# Fitting a minibinder to the lysine-rich surface of MhqR

A surface crowded with lysines is an awkward place to bind. Their charged tips are mobile and well hydrated, while their stems offer only narrow strips of hydrocarbon. One face of MhqR, a bacterial helix-turn-helix transcriptional regulator, mixes such side chains with small nonpolar patches and exposed backbone, so a binder has to balance charge, packing and hydrogen bonding.

Target sequence: MNNEKLDLATKLWLVLYKAERALERRALGSIESLGITGTDFAILEVLLHKGPLPINTIGRKILLTSGSITTAVDRLEARGLVSRSFDAADRRIRLVALTKDGVRAASTSFKEHQRHLHQSMEVLSEREQIQLIALLKKLGKGVESNEEE

Starting 64-residue minibinder: MEVDELLQQLNKEQNEKSEFDDDYDKLIEKYEKALKMAEGMDEDKKEVTIEYINSKISYLRLLQ

The two are predicted to dock like this:
């Protein structure tokens, strides 16, 4: 294997990782100005866009430990933004779902996040953003799927 | 079928797709039909159900 190809792949991963972290730091600042934690927003966003989920599934999607996800869900439930119920098919499974107030909070928070992301992404032209989306989708699909051949 | 039951089925269908899928046309079409059905719901549930469905449609369009 050519060392230039190994170095290029490593550089790509490092730059991608650093870019994502830079965007995350700015996003957390904006989200906290809305009076919610980054964790609260992540849970609300996942439930808004993926619907009701088991608590451990939410934790895996947003990369929190089981203890940390339970504490955050308890906080959101106390604020009336989520509720717990049992899965109709398996009553041992607790689902977390947005309440009516939760849908509104999640929608409002996501709209503010979108506005902030637009501002952060302006360092790239619209053409550059479209090209980057295509490249990232190609990368993500290729890495994720082994079933294509 | 009730709107809530349809939304549960559509949510499961969406969650079975790959995180990087970008072909949501049929699913969006089903949510648009659910939106029309929601117009006939009880007034106490109608507004939030419509808001939820519109959020789902907007999100799926973003992913395409």
């Amino acid at each position: 294997m050519n060392n230039e190809k190994l170095d290029l792949a490593t550089k790509l991963w490092l730059v991608l990782y650093k870019a994502e972290r830079a965007l995350e730091r700015r996003a957390l600042g904006s989200i906290e100005s809305l009076g919610i934690t980054g964790t609260d927003f992540a849970i609300l966003e996942v439930l808004l866009h993926k619907g009701p989920l088991p608590i451990n599934t939410i934790g895996r999607k947003i990369l929190l430990t089981s203890g940390s996800i339970t504490t955050a869900v308890d906080r959101l439930e106390a604020r009336g933004l989520v509720s717990r119920s049992f899965d109709a098919a398996d009553r041992r499974i607790r689902l977390v779902a947005l309440t009516k107030d939760g849908v509104r909070a999640a929608s409002t928070s996501f709209k503010e996040h979108q506005r902030h992301l637009h501002q952060s992404m302006e360092v790239l032209s619209e053409r550059e953003q479209i090209q980057l989306i295509a490249l990232l989708k190609k990368l993500g699909k290729g890495v994720e799927s082994n079933e294509e051949e | 079928m009730e709107v809530d039951e349809l939304l549960q089925q559509l949510n499961k269908e969406q969650n079975e797709k790959s995180e990087f899928d970008d072909d949501y046309d049929k699913l969006i079409e089903k949510y648009e039909k659910a939106l029309k059905m929601a117009e006939g719901m009880d007034e106490d549930k109608k507004e939030v159900t419509i808001e939820y469905i519109n959020s789902k449609i907007s999100y799926l369009r973003l992913l395409q």

Every structure and binding outcome here was computed, and none was measured. A script chose the substitutions, and each trial was compared with the best design up to that point, called the reference.

## Helix 3 against the target's K100 to S107

Trial 1 made E51L in the binder's helix 3, and the complex was predicted to be tighter than with the starting design. The glutamate had rested against the target's V103, while leucine also reached R104 and S107. A nonpolar side chain probably suited the valine and the arginine's stem better. Although the binder's E19 lost a salt bridge to the target's K50, this design became the reference.

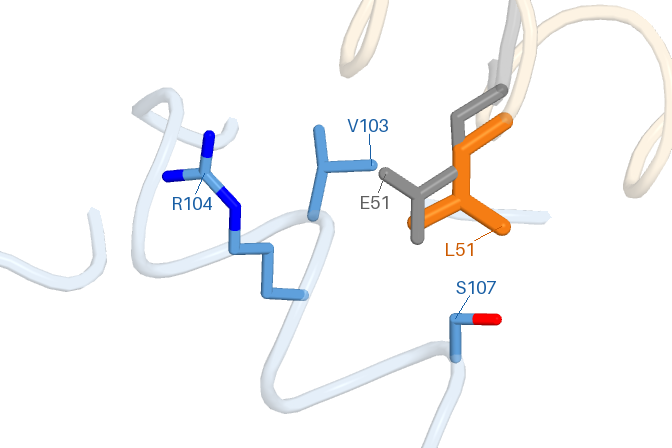
E51L beside the target's V103, R104 and S107, with the old side chain gray, the new one orange and target residues blue. These views use one predicted model apiece and draw its polar contacts as dashes; some don't hold up in repeat predictions, and the text doesn't count them.

In trial 2, the binder with K45M, also in helix 3, was a comparable predicted hit to the reference. Lysine had only grazed the target's K100, and methionine settled against it. That extra packing apparently added little, so K45 stayed.

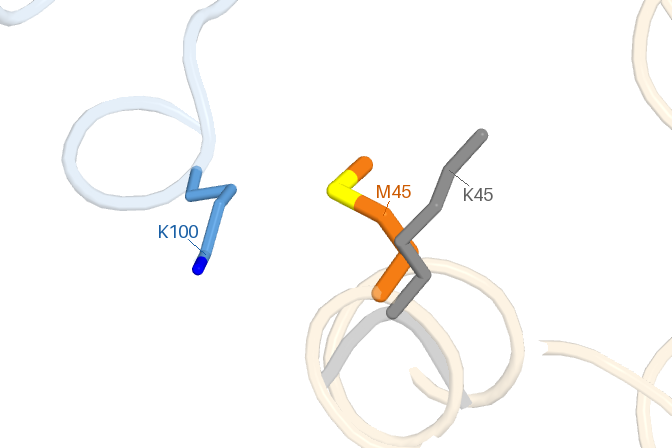
K45M beside the target's K100.

## Helix 1 and the following loop near the target's K50

Trial 3 carried N11D in helix 1 and was predicted to outperform the reference. The asparagine, hydrogen-bonded to target backbone in the starting model, only brushed the target's K50, G51 and P52 in the reference. Aspartate sat against G51. No new salt bridge appeared, but a negative charge may have suited the lysine-rich surroundings. D11 was carried forward.

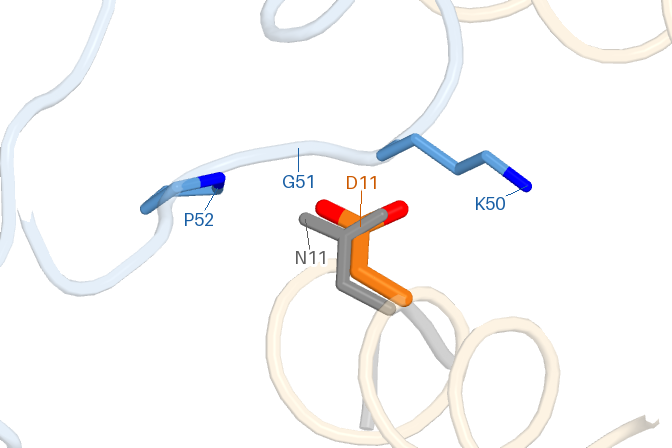
N11D beside the target's K50, G51 and P52.

Introduced into the loop after helix 1, E19W produced a predicted loss in binding in trial 4. In this comparison, glutamate formed salt bridges with the target's K50 and K61, and its backbone hydrogen-bonded to E144. Tryptophan made no lasting contact. Giving up charge pairing without gaining packing probably explained the loss, and E19 remained.

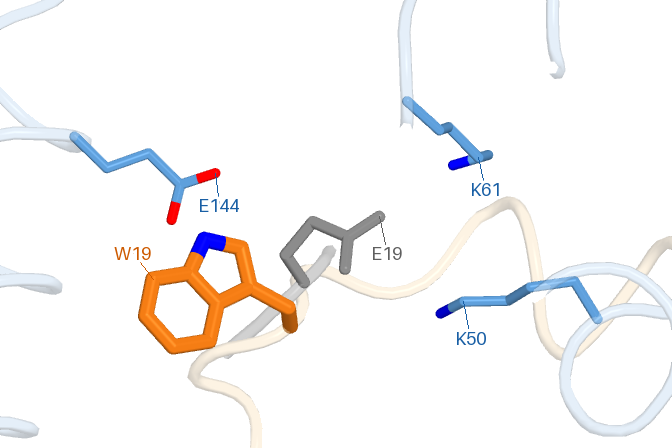
E19W with the target's K50, K61 and E144.

## Along the face of helix 3

Trial 5 combined V48Q, L51H and Y59L in helix 3, and the complex was predicted to be far looser. In the reference, the binder's V48 lay against the target's K100 and V103, L51 against V103, R104 and S107, and Y59 against H49. The variant could not be placed reliably on the target, so its contacts were unknown. Making a nonpolar patch polar may have hurt, but no single substitution could be blamed. All were dropped.

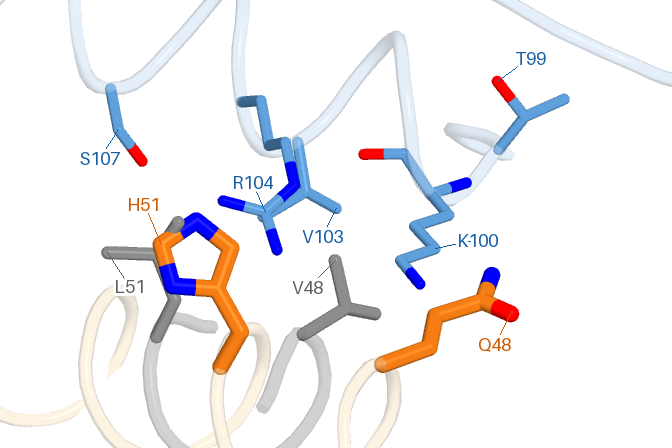
L51H and V48Q near the target's K100, V103, R104 and S107.

The binder with K45Y, in trial 6, was a comparable hit in the predictions. Like methionine, tyrosine turned a glancing contact with the target's K100 into real packing. Covering this lysine again seemed to earn little, and the reference was unchanged.

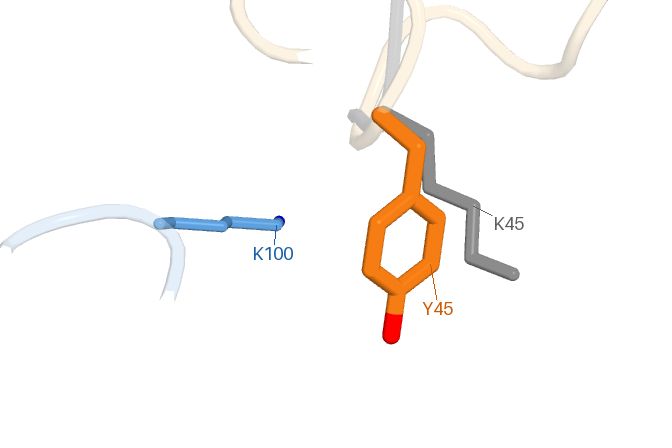
K45Y beside the target's K100.

Trial 7 carried K56R, further along helix 3, and was predicted to underperform the reference. Lysine had lain against the target's H49 and hydrogen-bonded to its backbone. Arginine kept the packing but bonded to the backbone of the target's L48 instead, while the binder's L51 lost contact with R104. The charge was the same, so the broader tip may have shifted the helix. K56 stayed.

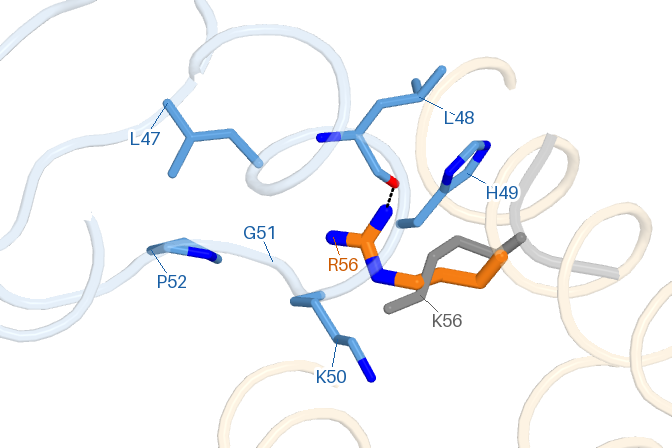
K56R beside the target's L48, H49 and K50.

## From the target's L95 strand to its H49 region

Introduced into helix 1 in trial 8, Q8F produced a predicted gain in binding. Glutamine had scarcely reached the target's A88, whereas phenylalanine packed against L95 on a target strand. Covering a leucine with an aromatic ring plausibly added a hydrophobic anchor, and F8 joined the reference.

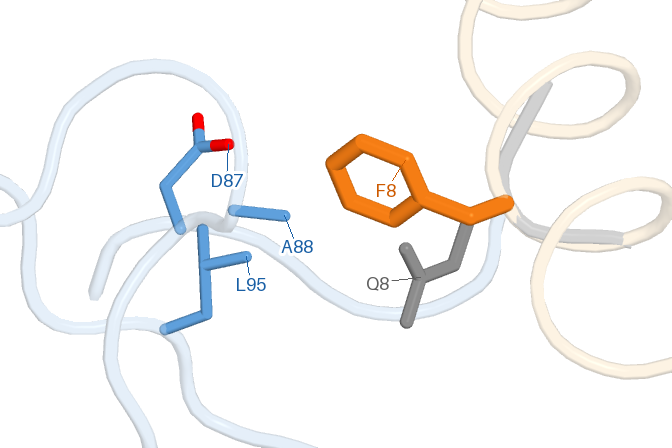
Q8F near the target's D87, A88 and L95.

Trial 9 combined E19Q in the loop with K45L and K56N in helix 3, giving a complex predicted to be far looser. The reference had a backbone hydrogen bond from E19 to the target's E144, a faint contact from K45 to K100, and K56 holding H49. No trustworthy binding arrangement emerged for the variant. Earlier trials made positions 19 and 56 the likelier culprits, though neither substitution was tested alone. The set was discarded.

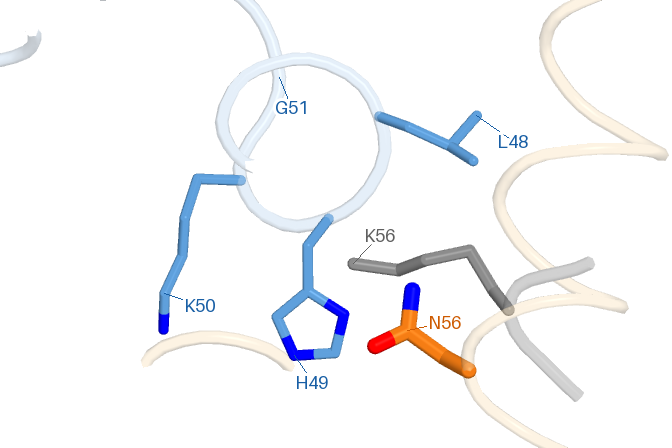
K56N near the target's L48, H49 and K50.

In trial 10, the binder with D11Y in helix 1 was a weaker predicted hit. Tyrosine extended aspartate's contact with the target's G51 to P52, and the binder's E19 and Y52 gained polar contacts. However, the binder's K56 moved its backbone partner from H49 to L48, and Y59 lost a hydrogen bond to the target's K50. The ring may have displaced its neighbours as well as removing a useful charge. D11 was retained.

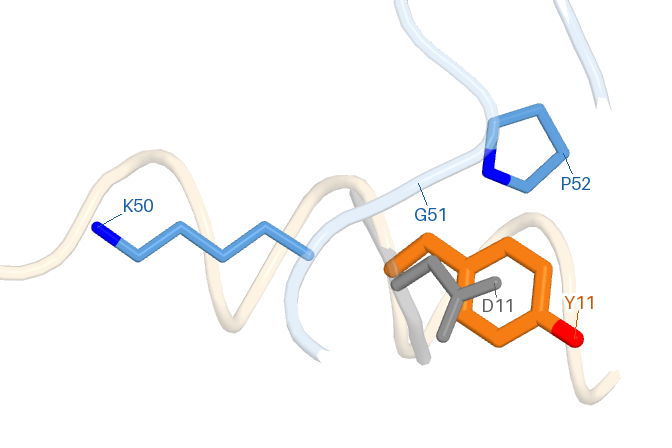
D11Y beside the target's K50, G51 and P52.

Trial 11 carried Y59L alone, late in helix 3, and was predicted to underperform the reference by a wide margin. Leucine still touched the target's H49 but could not reproduce tyrosine's hydrogen bond to K50. The binder's N15 gained packing on K50, while its Q64 lost a backbone bond to the target's K137. Tyrosine's ring and hydroxyl together seemed important, and Y59 stayed. This substitution might have been enough to explain trial 5.

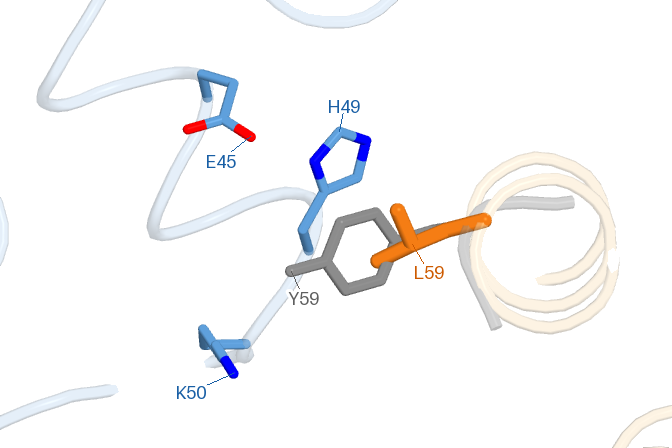
Y59L beside the target's E45, H49 and K50.

## The binder's loops and the middle of helix 3

Trial 12 introduced D11N in helix 1, D44E in the loop before helix 3, and E47K and S55L within helix 3, producing a large predicted loss. N11 touched the target's K50 as well as G51, but E44 lost the backbone bond to K100 and K47 lost the salt bridge to R104. L55 left the target's L48 for S107, and the binder's L51 and K56 both lost packing. Putting lysine opposite arginine was one plausible cause among several. Nothing was kept.

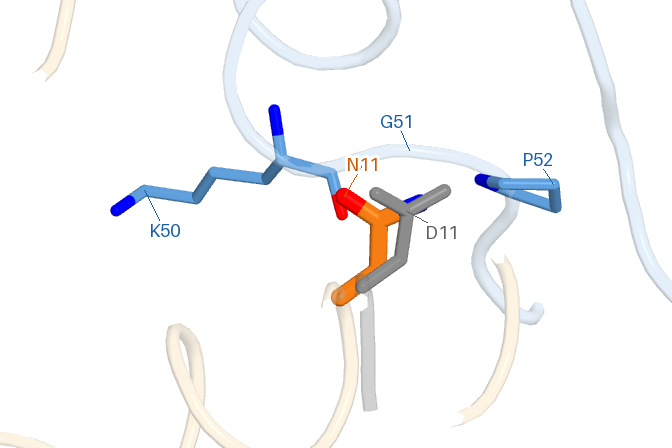
D11N beside the target's K50, G51 and P52.

With D22P in the loop after helix 1, and K45H and L51F in helix 3, the complex in trial 13 was predicted to be far looser. Proline gave up aspartate's salt bridges to the target's K137 and K141. Histidine packed against K100, and phenylalanine kept V103 and S107 but lost R104. The binder's S55, Y59 and Q64 also lost contacts. Removing the acid and stiffening the loop could have contributed, but the effects were inseparable, and the reference stood.

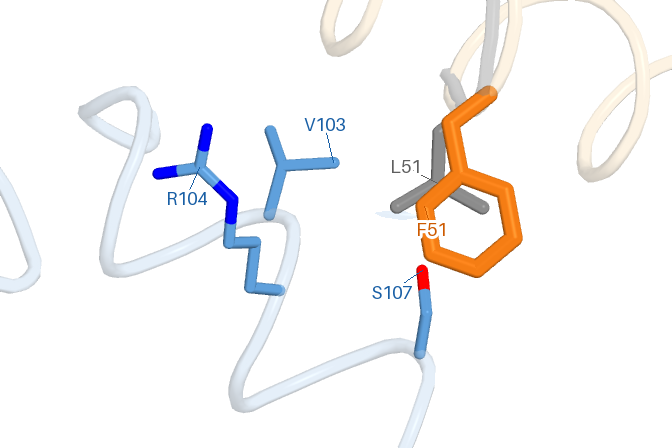
L51F beside the target's V103, R104 and S107.

In trial 14, the binder with S55W, midway along helix 3, was a weaker predicted hit. Serine had touched only the target's L48, while tryptophan also reached H49, S107, F110 and K111. Yet the binder's L51 lost S107, Y59 lost its bond to K50, and E19 exchanged its bond to E144 for a salt bridge to K50. The bulky ring probably made room at its neighbours' expense, and it was not adopted.

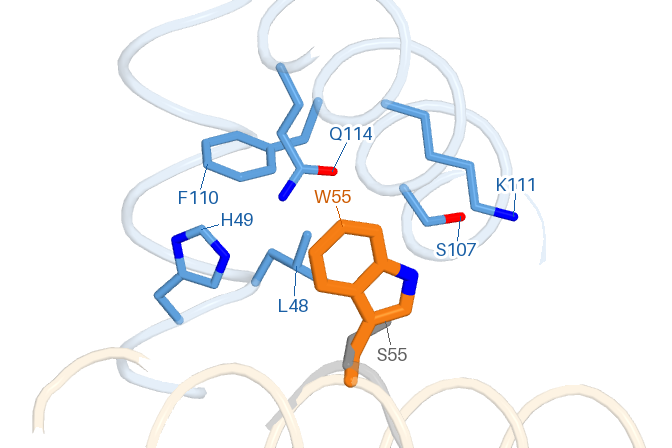
S55W among the target's L48, H49, S107, F110 and K111.

Trial 15 carried D11F in helix 1, F20I in the loop, and S55N and L63N in helix 3, and was predicted to fall far short of the reference. F11 added the target's P52 to its contact with G51, and N55 kept L48 while adding a hydrogen bond to S107. But I20 lost phenylalanine's packing against the target's G140 and K141, and N63 lost the backbone bond to K137. A weakened grip on that target helix may have outweighed the new contacts. The set was dropped.

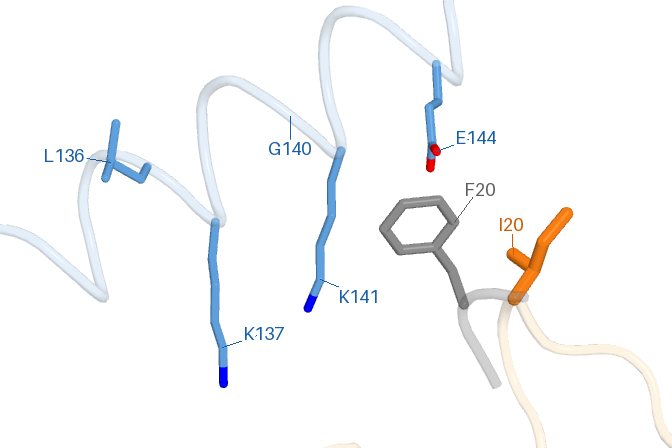
F20I near the target's K137, G140, K141 and E144.

## Helix 3 between the target's H49 and K100

Introduced alone in trial 16, K56A produced a large predicted loss. Alanine hardly reached the target's L48 and H49, giving up both lysine's packing and its hydrogen bond. Some contacts formed elsewhere, but the binder's F8, D11 and L51 all lost packing. Taken with K56R, this suggested that lysine's particular length and tip helped position the whole binder. K56 remained.

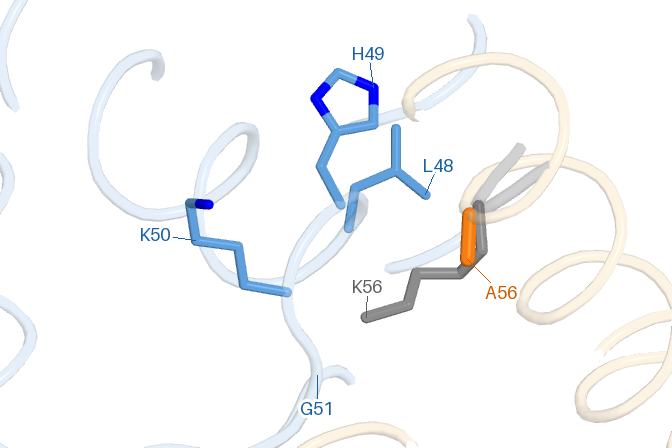
K56A near the target's L48, H49 and K50.

Trial 17 combined Q9A in helix 1 with K45D and S55N in helix 3, and the complex was predicted to be tighter. Position 9 made no stable target contact before or after. D45 replaced a glancing encounter between lysines with a salt bridge to the target's K100, and N55 again kept L48 and hydrogen-bonded to S107. The binder's F8 gained the target's P52, while E47 lost its bridge to R104. Either new polar contact could have helped, although S55N had also been in trial 15. All three substitutions were carried forward.

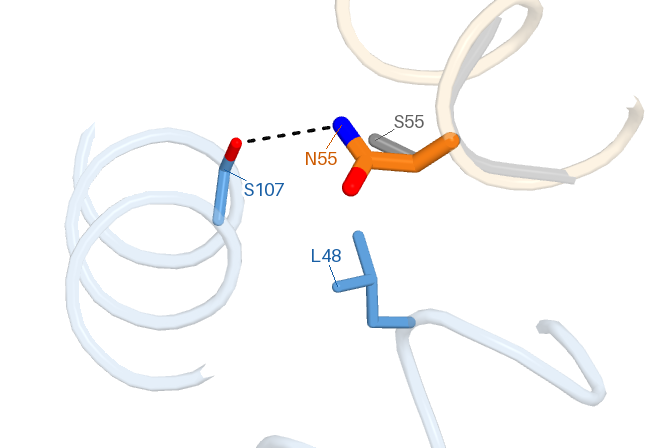
S55N beside the target's L48 and S107.

## The loop against the target's C-terminal helix

In trial 18, the binder with D4N in helix 1 and F20Y, D21E and Y24W in the following loop was a stronger predicted hit. Positions 4, 21 and 24 had no persistent target contacts in either form. Y20 kept phenylalanine's packing against the target's G140 and K141 and added E144. The binder's E19 traded its backbone bond to E144 for salt bridges to K50 and K61, and D22 paired with K137. The loop may have sat better as a whole, but no substitution could take sole credit. All were kept.

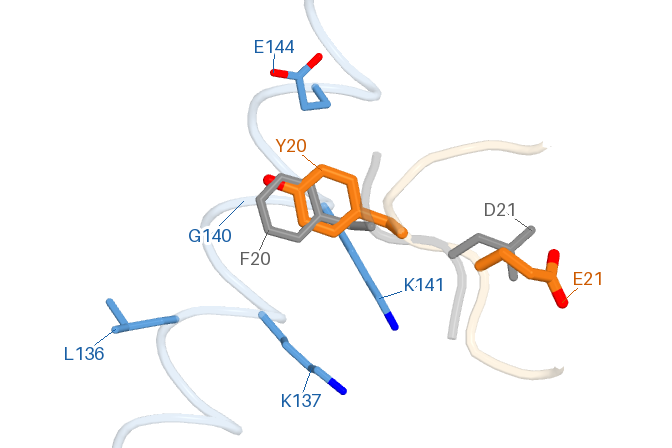
F20Y and D21E near the target's K137, G140, K141 and E144.

## What MhqR wants from a binder

The design from trial 18 was the best overall, with a confidently modelled interface and predicted binding far better than at the start. It carried D4N, Q8F, Q9A, N11D, F20Y, D21E, Y24W, K45D, E51L and S55N.

Final sequence: MEVNELLFALDKEQNEKSEYEDDWDKLIEKYEKALKMAEGMDEDDKEVTILYINNKISYLRLLQ

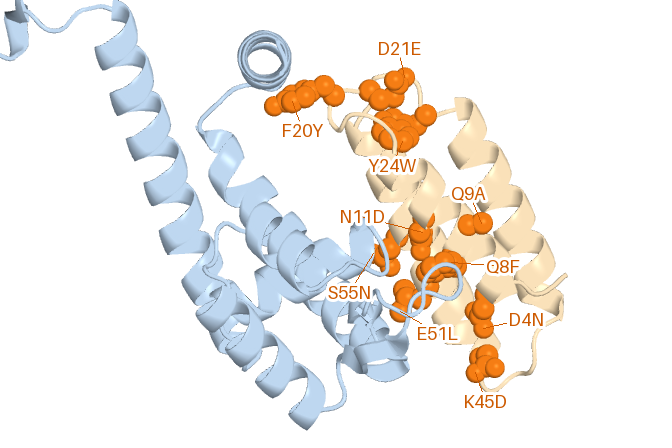
The whole final complex, with the target pale blue, the binder pale orange and side chains that differ from the start as orange spheres.

The predictions favored hydrophobic side chains at specific patches: the binder's F8 on the target's L95 and P52, and its L51, alongside V48, on the target's V103 and R104. Around the target's H49 and K50, they favored the binder's K56 and Y59, each able to pack and hydrogen-bond at once.

They also favored acids facing the basic surface. The clearest cases were the binder's D11 and E19, which were changed individually. Support came only from combined trials for the binder's D22 opposite K137 and K141, D45 opposite K100, and E47 opposite R104, whose salt bridge was present again in the final model. The same caution applied to an aromatic ring at binder position 20 and asparagine at 55.

The predictions argued against shortening or broadening the binder's K56, replacing Y59 with leucine, or putting large rings at positions 11, 19 and 55, and they were indifferent to extra packing at 45. A larger contact patch was a poor trade when it disturbed the hydrogen bonds around the target's H49 and K50.